Biochemist: The target is adenosylcobinamide kinase from Bacillales, possibly just one domain of it: MHFVTGGAYNGKRKWVKKHYPTASYWCSAYDGAKMEPPVEGEDHYVVVVEGVEHWVGALLEEETTLSAVREKMAKGVQAWLEWEKENDKRKLIIIGTDISKGIVPIEKHDRMWRDGVGWVYQDIAEQAEKMDVIWYGVAQQLK

The starting design is an 81-residue minibinder: GPLYIFIPPKNPSEEAFQKLDDAHKKVGIDNLYDITAEVEPLEKIGDKTFLYKIIPISKDGNRLTMEATFYPDGVLFKILN

Modelled complex:
Amino acid sequence: MHFVTGGAYNGKRKWVKKHYPTASYWCSAYDGAKMEPPVEGEDHYVVVVEGVEHWVGALLEEETTLSAVREKMAKGVQAWLEWEKENDKRKLIIIGTDISKGIVPIEKHDRMWRDGVGWVYQDIAEQAEKMDVIWYGVAQQLK
Amino acid sequence: GPLYIFIPPKNPSEEAFQKLDDAHKKVGIDNLYDITAEVEPLEKIGDKTFLYKIIPISKDGNRLTMEATFYPDGVLFKILN
Repeated sequence: MHFVTGGAYNGKRKWVKKHYPTASYWCSAYDGAKMEPPVEGEDHYVVVVEGVEHWVGALLEEETTLSAVREKMAKGVQAWLEWEKENDKRKLIIIGTDISKGIVPIEKHDRMWRDGVGWVYQDIAEQAEKMDVIWYGVAQQLK
Repeated sequence: GPLYIFIPPKNPSEEAFQKLDDAHKKVGIDNLYDITAEVEPLEKIGDKTFLYKIIPISKDGNRLTMEATFYPDGVLFKILN
């Protein structure tokens, strides 16, 4: 799996579209999608899962602890990793916005969201084969 | 002289991000969710070291001019205005 992160509006989507032009399915938290792989996935080989920080935020409104949010996100990521492993032609790209080092003021409720996103991103980064941080459309390769 | 801000890939300081935030705020860029950027490659300094001119632009048209050197061990921002 390829993990792509960086600040908001730093060109992550555009960068991924350029590097994965054959991506045919976009699972977007911003569109209200759930973090779940397709049930019958033979029509999709290159898939983008985006808005990890948004799912973390939504789960924080439902769950009582950051640990519960982290566990639910880990289960979602694992389901996608298993989907990728089922076929050697599949490629999973996960996009997450880094809100822990933002250049805008952080509201008081954002501390829990920032901490949760940070933990989830550490878990995703550990599983990734490749990792890039996008700065204004320019990639810094970490893995 | 120009302000230099170094962001390492691991354990970057809160101070470094605050300096970068302050540089954006000084020119009126208060909302990262609402910016675009003009990016111009300037030079390949070494095998894995690249220099860019980067201009973040708010929706209101406020601009920050900077250079960014992408080293293997971090990114150095040079604030030009």

Where do they meet?

Structural biologist: Mainly around the target's Trp135, Tyr136, Val138 and Gln140, which face the binder's strands. The binder's helix also reaches target residues Lys101 to Ile103. All structures and outcomes here are computed, not measured. Each candidate is compared with the baseline, the best design so far.

Biochemist: In the binder's helix, Phe17 rests on target Lys101, and His24 hydrogen-bonds to target Tyr136. Would Phe17Ile with His24Phe be a predicted upgrade?

Structural biologist: No, a downgrade, and the binder cannot be placed reliably. Phenylalanine cannot make histidine's side-chain hydrogen bond, which may matter, but either change could be responsible.

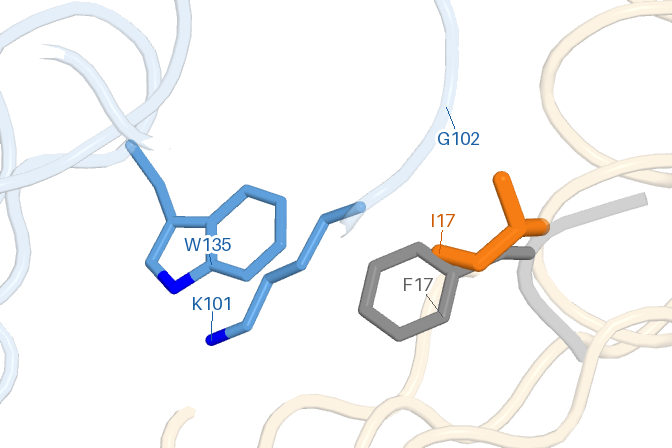
Phe17Ile near target Lys101, Gly102 and Trp135, with the old side chain gray, the new one orange and target residues blue. Each close-up shows one of several predicted models, with close polar atoms joined by dashes; the text follows the consensus of the predictions, so the two can differ.

Biochemist: Binder loop residue Pro9 grazes target Gln140 and Leu142, while Lys25 in the helix brushes target Ile103. Where does Pro9Ser with Lys25Val land?

Structural biologist: Far below the baseline in predicted binding, with an uncertain pose. Serine offers little nonpolar surface, and valine is a poor helix former, so both are suspects.

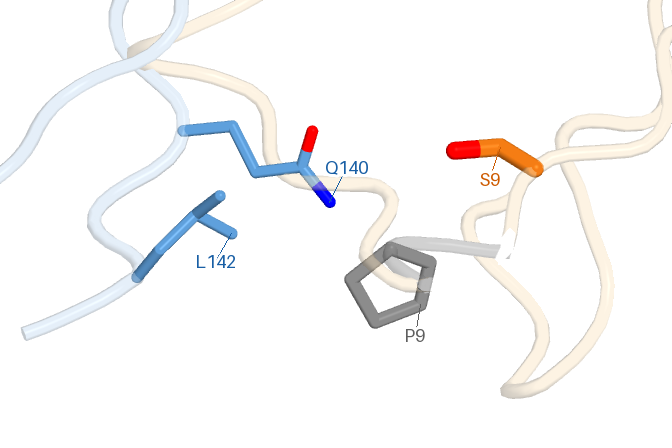
Pro9Ser overlaid on the baseline pose, beside target Gln140 and Leu142.

Biochemist: Gly74, in the binder's fifth strand, lies just within reach of target Gln140. What's the likely effect of Gly74Thr?

Structural biologist: Likely no real change. Binder Thr74 and Tyr71 both form backbone hydrogen bonds to Gln140, and Phe17 meets target Gly102, yet these bring no clear benefit. The baseline keeps glycine.

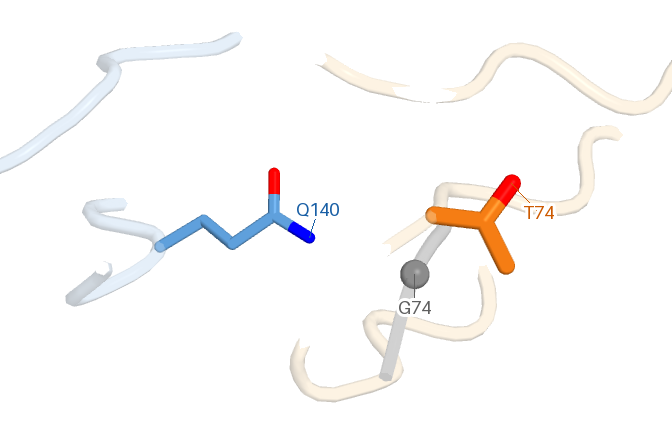
Gly74Thr beside target Gln140.

Biochemist: Binder Met66, in the fourth strand, lies against target Tyr136. Tell me what Met66Glu does to affinity, together with Lys25Ile at that light Ile103 contact.

Structural biologist: They lower predicted affinity sharply, leaving no trustworthy pose. Burying a carboxylate against an aromatic ring is probably costly, though the loss of Lys25 may contribute.

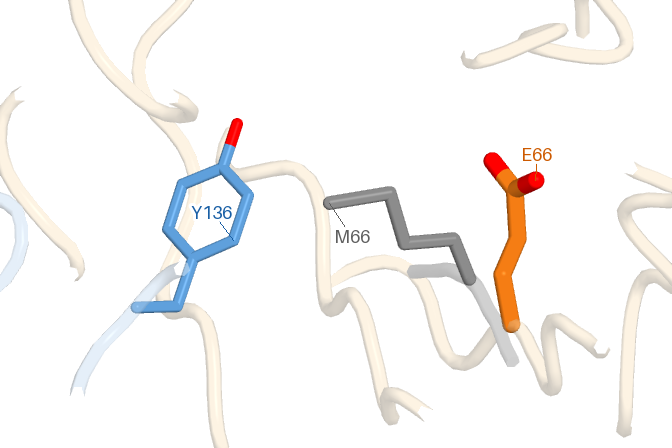
Met66Glu overlaid on the baseline pose, beside target Tyr136.

Biochemist: Target Tyr136 has both the hydrogen bond from binder His24 and a contact with Pro56 in the third strand. Does His24Trp with Pro56Trp weaken the interaction?

Structural biologist: Yes, the predicted interaction weakens greatly, and the binder's position becomes doubtful. Two bulky indoles may overcrowd the space around that tyrosine.

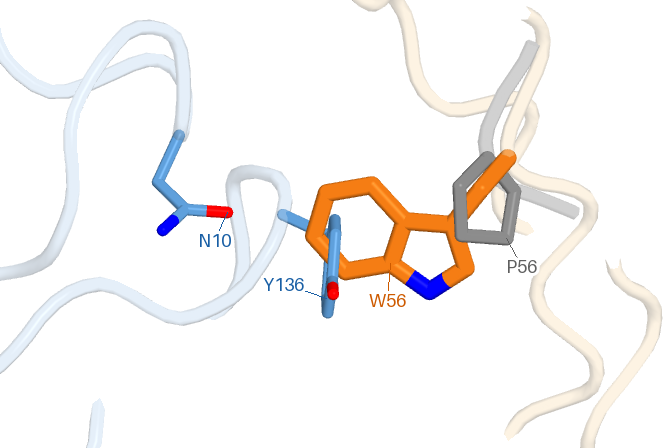
Pro56Trp overlaid on the baseline pose, near target Asn10 and Tyr136.

Biochemist: Binder Ile35, in a loop, skims target Tyr9 and Tyr136, and Ile54 in the third strand presses on Tyr136. Is it correct to say that Ile35Val with Ile54Val outperforms the baseline?

Structural biologist: Incorrect; it is predicted to underperform, without a dependable pose. Each side chain loses only a carbon, but that might loosen the fit around Tyr136 or the binder's own core.

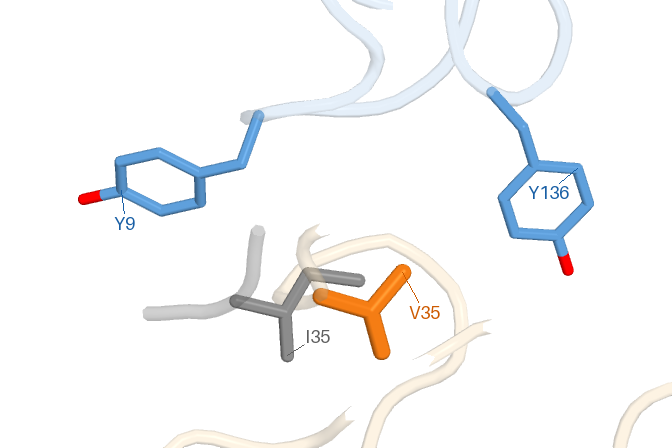
Ile35Val near target Tyr9 and Tyr136.

Biochemist: Binder Phe17 sits on target Lys101, and Val39 in the second strand lightly touches target Tyr136 and Val138. Suppose someone swapped in Phe17Leu and Val39Ala. Would that be an upgrade?

Structural biologist: Yes, a predicted upgrade, and both changes enter the baseline. Leu17 only grazes target Ser100 and Lys101, Ala39 keeps the same faint contacts, and binder Tyr71 gains a backbone hydrogen bond to Gln140. That bond also appears with Gly74Thr, to no benefit, so the contacts don't readily explain this gain.

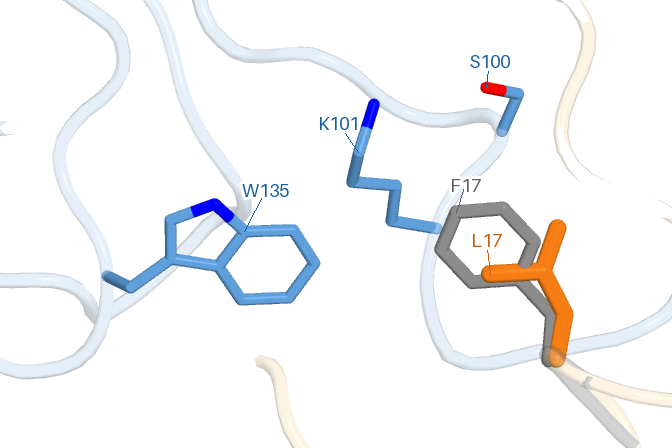
Phe17Leu near target Ser100, Lys101 and Trp135.

Biochemist: Binder Pro9 now leans on target Leu142, while Gly46 in the second strand has no consistent partner on the target. Where does Pro9Leu with Gly46Ser land?

Structural biologist: Above the baseline in the predictions, so both are carried forward. The pose shifts, and Leu9 contacts target Lys101, Gln140 and Leu142, with a backbone hydrogen bond to Lys101. Binder Leu17, His24 and Leu32 gain packing against Gly102, Tyr136 and Ile103, respectively. Leucine supplies nonpolar reach and a backbone NH that proline lacks, a plausible explanation, although Ser46, still out of contact, could help indirectly.

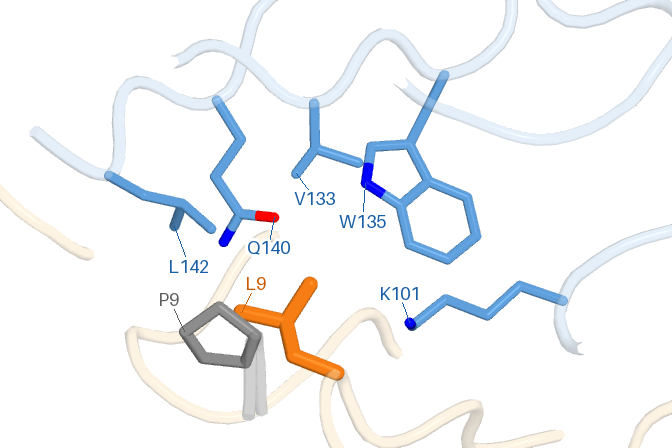
Pro9Leu among target Lys101, Val133, Trp135, Gln140 and Leu142.

Biochemist: Binder Ala37, in the second strand, touches target Tyr136. What's the likely effect of Ala37Phe?

Structural biologist: Likely a gain in binding, and it joins the baseline. Phe37 spans target Asn10 and Tyr136, while binder Tyr33 picks up target Tyr9 and Ile54 picks up Val138. The ring seems to fill space that alanine leaves empty. That apparently outweighs losing a salt bridge from binder Glu14 to target Arg114, along with the helix's contacts to Gly102 and Ile103.

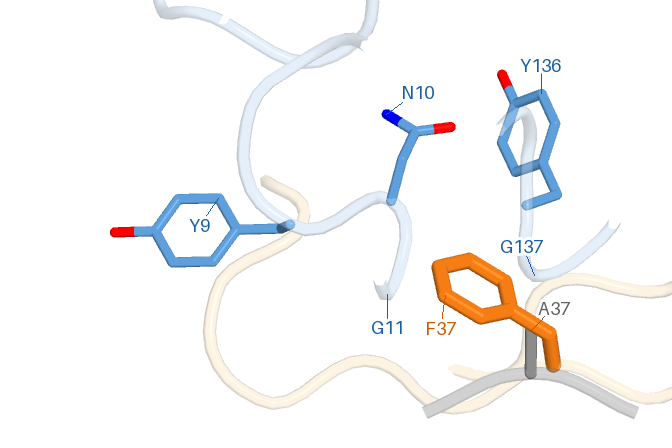
Ala37Phe near target Tyr9, Asn10, Gly11, Tyr136 and Gly137.

Biochemist: Binder Phe77, in the fifth strand, contacts both target Trp135 and Tyr136. Tell me what Phe77Val does to affinity.

Structural biologist: It lowers predicted affinity a great deal. Val77 keeps Tyr136 but misses Trp135. Binder Leu9 also loses Trp135 and its hydrogen bond to Lys101, and Ile54 loses Val138. Valine is probably too short to bridge the two aromatic rings, and the surrounding fit suffers.

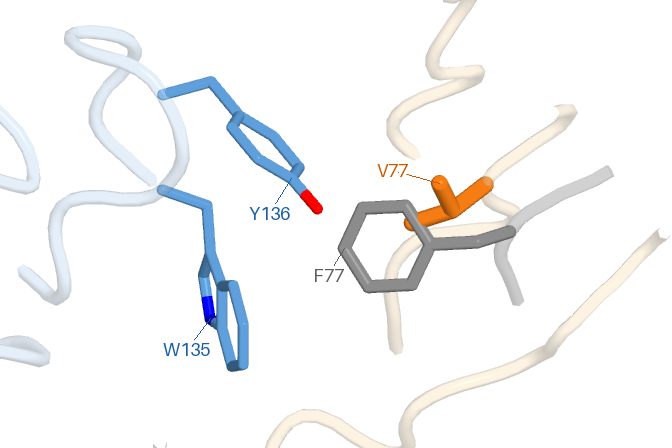
Phe77Val beside target Trp135 and Tyr136.

Biochemist: Binder loop residue Leu32 now lies on target Tyr9, and Phe37 covers Asn10 and Tyr136. Does Leu32Asp with Phe37Asn weaken the interaction?

Structural biologist: Yes, severely in the model. Asp32 hardly reaches Tyr9. Asn37 still touches Tyr136 and hydrogen-bonds to Tyr9's backbone, but the contacts from Tyr33 to Tyr9 and Ile54 to Val138 disappear. A new polar bond seems poor compensation for lost hydrophobic cover.

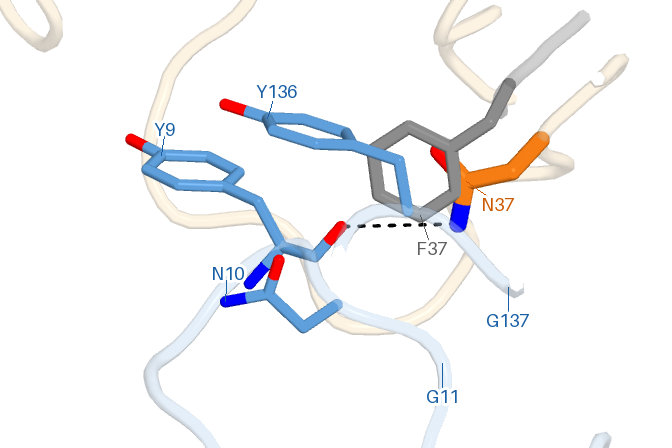
Phe37Asn near target Tyr9, Asn10, Gly11, Tyr136 and Gly137.

Biochemist: Binder Asn31, in a loop, makes no lasting target contact, whereas Phe77 bridges Trp135 and Tyr136. Is it correct that Asn31Leu with Phe77Trp outperforms the baseline?

Structural biologist: Incorrect; it is predicted to underperform badly, and no reliable pose emerges. Tryptophan may be too large where valine seems too small, though Leu31 could also disturb its loop.

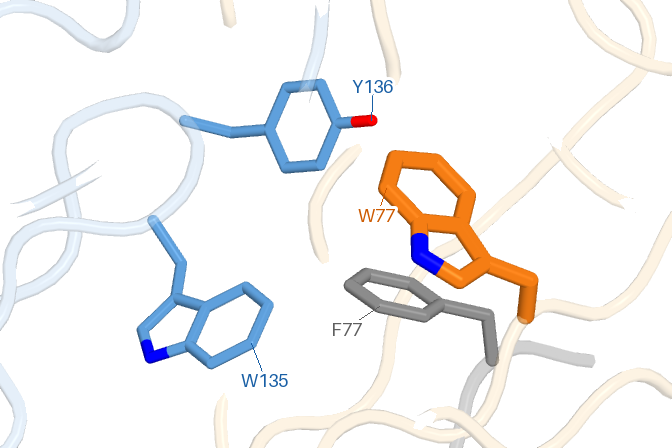
Phe77Trp overlaid on the baseline pose, beside target Trp135 and Tyr136.

Biochemist: Binder His24 now nestles against target Tyr136, and Phe50 in the third strand skirts target Val138, Ala139 and Gln140. Would His24Val with Phe50Val be an upgrade?

Structural biologist: No, a large predicted downgrade. Val24 scarcely meets Tyr136, Val50 drops out of contact, and binder Leu9 loses target Val133. The Glu14 salt bridge returns, binder Leu20 reaches Tyr136 and Phe37 reaches Gly137, but these apparently cannot make up for removing two rings.

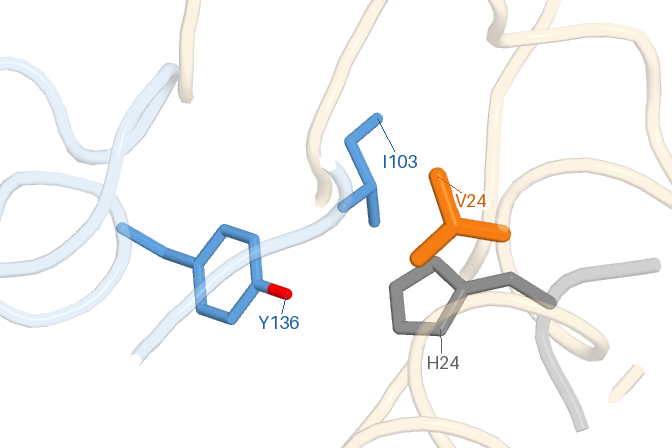
His24Val near target Ile103 and Tyr136.

Biochemist: Gln18, in the binder's helix, has no regular contact with the target. Where does Gln18Glu land?

Structural biologist: On par in predicted binding, so the baseline stands. Glu18 finds no steady partner either, which is presumably why the added charge matters little.

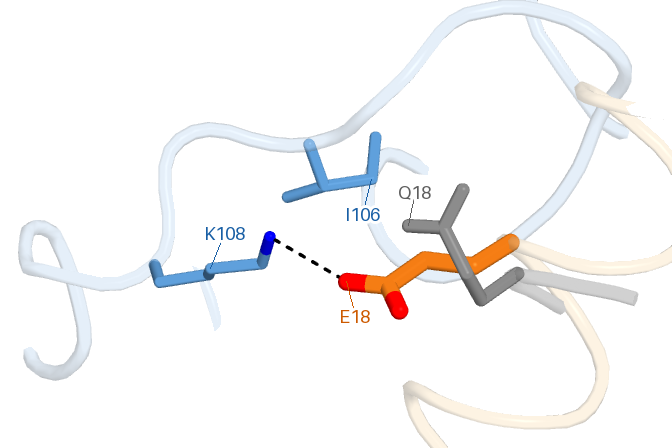
Gln18Glu with target Ile106 and Lys108.

Biochemist: Binder Lys25 is now clear of the target, and Phe50 just brushes Val138 through Gln140. What's the likely effect of Lys25Glu with Phe50His?

Structural biologist: Likely a heavy loss in binding. Neither new residue holds a target contact, and binder His24, Leu32 and Ile54 lose Tyr136, Tyr9 and Val138, respectively. Lys25 and Phe50 may support the interface through the binder's own structure, but neither is changed alone.

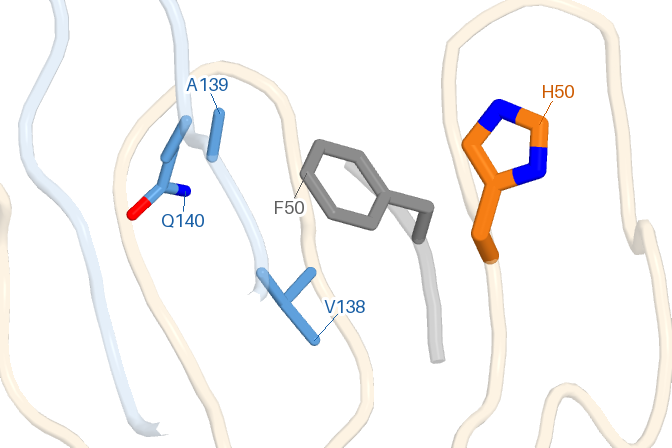
Phe50His near target Val138, Ala139 and Gln140.

Biochemist: In the binder's loops, Pro12 rests on target Lys101 and Ile35 grazes target Tyr9. Tell me what Pro12Val with Ile35Leu does to affinity.

Structural biologist: Predicted affinity is about unchanged, and neither is kept. Val12 preserves the Lys101 contact, Leu35 slips away from the target, and binder Asp21 regains Ile103. These peripheral sites seem to accept similar nonpolar side chains.

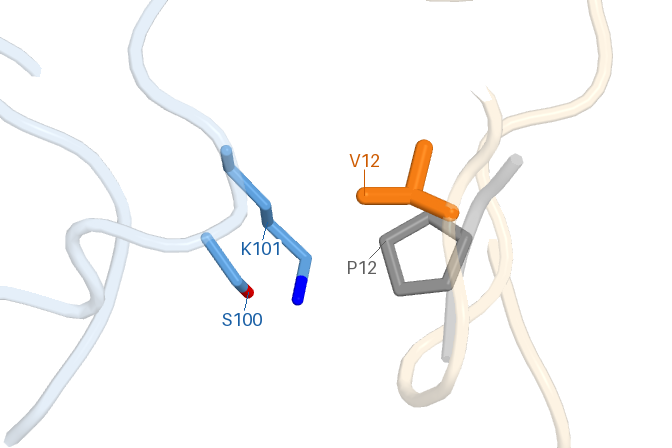
Pro12Val beside target Ser100 and Lys101.

Biochemist: Binder Asp21, in the helix, currently has no stable target contact, and Leu32 lies on Tyr9. Does Asp21Glu with Leu32Trp weaken the interaction?

Structural biologist: No, the predicted interaction is essentially unaffected, so the baseline stays. Glu21 reaches target Pro105, and Trp32 spreads over Tyr9, Ile103 and Val104. However, binder Leu17 loses Lys101 and Tyr33 loses Tyr9, so the gains and losses may cancel.

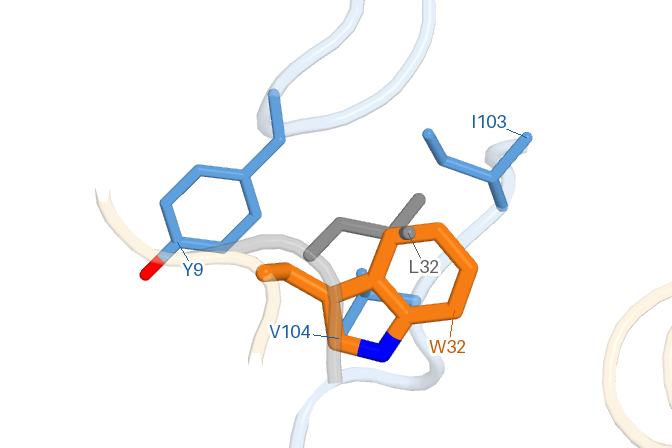
Leu32Trp near target Tyr9, Ile103 and Val104.

Biochemist: In the binder's fourth strand, Phe70 contacts target Trp135, Val138 and Gln140, and Tyr71 makes a backbone hydrogen bond to Gln140. Is it correct that Phe70Leu with Tyr71Asn outperforms the baseline?

Structural biologist: Incorrect; it is predicted to do far worse. Asn71 preserves the backbone bond, but Leu70 retains only Gln140. Binder Leu9 also loses Gln140, and Ile54 loses Val138. The missing ring at 70 is the likelier cause, though the paired change leaves that open.

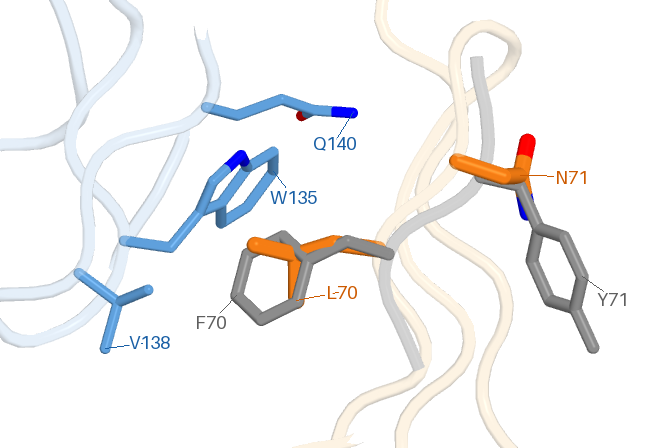
Phe70Leu and Tyr71Asn near target Trp135, Val138 and Gln140.

Biochemist: Which design comes out best overall?

Structural biologist: The one carrying Pro9Leu, Phe17Leu, Ala37Phe, Val39Ala and Gly46Ser. Its predicted binding is far better than the starting design's, and its interface is modelled with confidence. Its sequence is: GPLYIFIPLKNPSEEALQKLDDAHKKVGIDNLYDITFEAEPLEKISDKTFLYKIIPISKDGNRLTMEATFYPDGVLFKILN

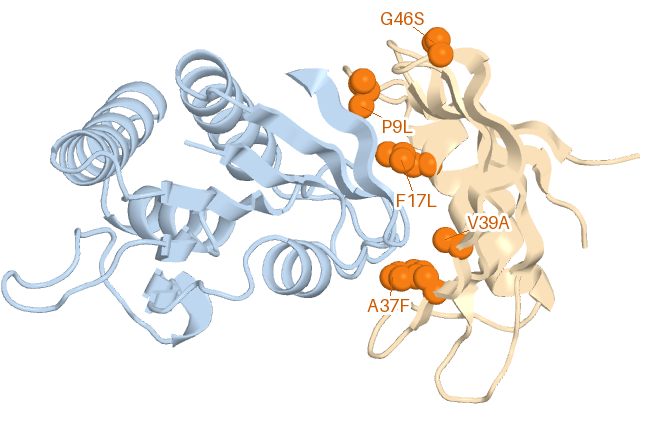
The final complex, with the target pale blue, the binder pale orange and side chains that differ from the start as orange spheres.

Biochemist: So what does this target want from a binder?

Structural biologist: The predictions favor close, largely hydrophobic packing around target Trp135, Tyr136 and Val138. The clearest evidence, from single changes, supports phenylalanine at binder position 37, spanning Asn10 and Tyr136, and at 77, bridging Trp135 and Tyr136. Paired changes point to phenylalanine at 70 and leucine at 9, which reaches Val133, Trp135, Gln140 and Leu142 while its backbone bonds to Lys101.

Binder His24, Ile54, Pro56 and Met66 complete the enclosure of Tyr136. Ile7 and Val75 cover Trp135, Tyr52 covers Val138, and Tyr71's backbone bonds to Gln140. At the edges, the predictions suit nonpolar residues at 12 and 17 against Lys101, and a large hydrophobic one at 32, beside Tyr33, against Tyr9.

They disfavor shrinking the central aromatic residues, crowding Tyr136 with tryptophans, or replacing hydrophobic contacts with polar or charged groups. Lys25 and Phe50 are safest left alone, since every pair that alters either fares much worse. Extra hydrogen bonds or peripheral contacts do not by themselves assure better predicted binding.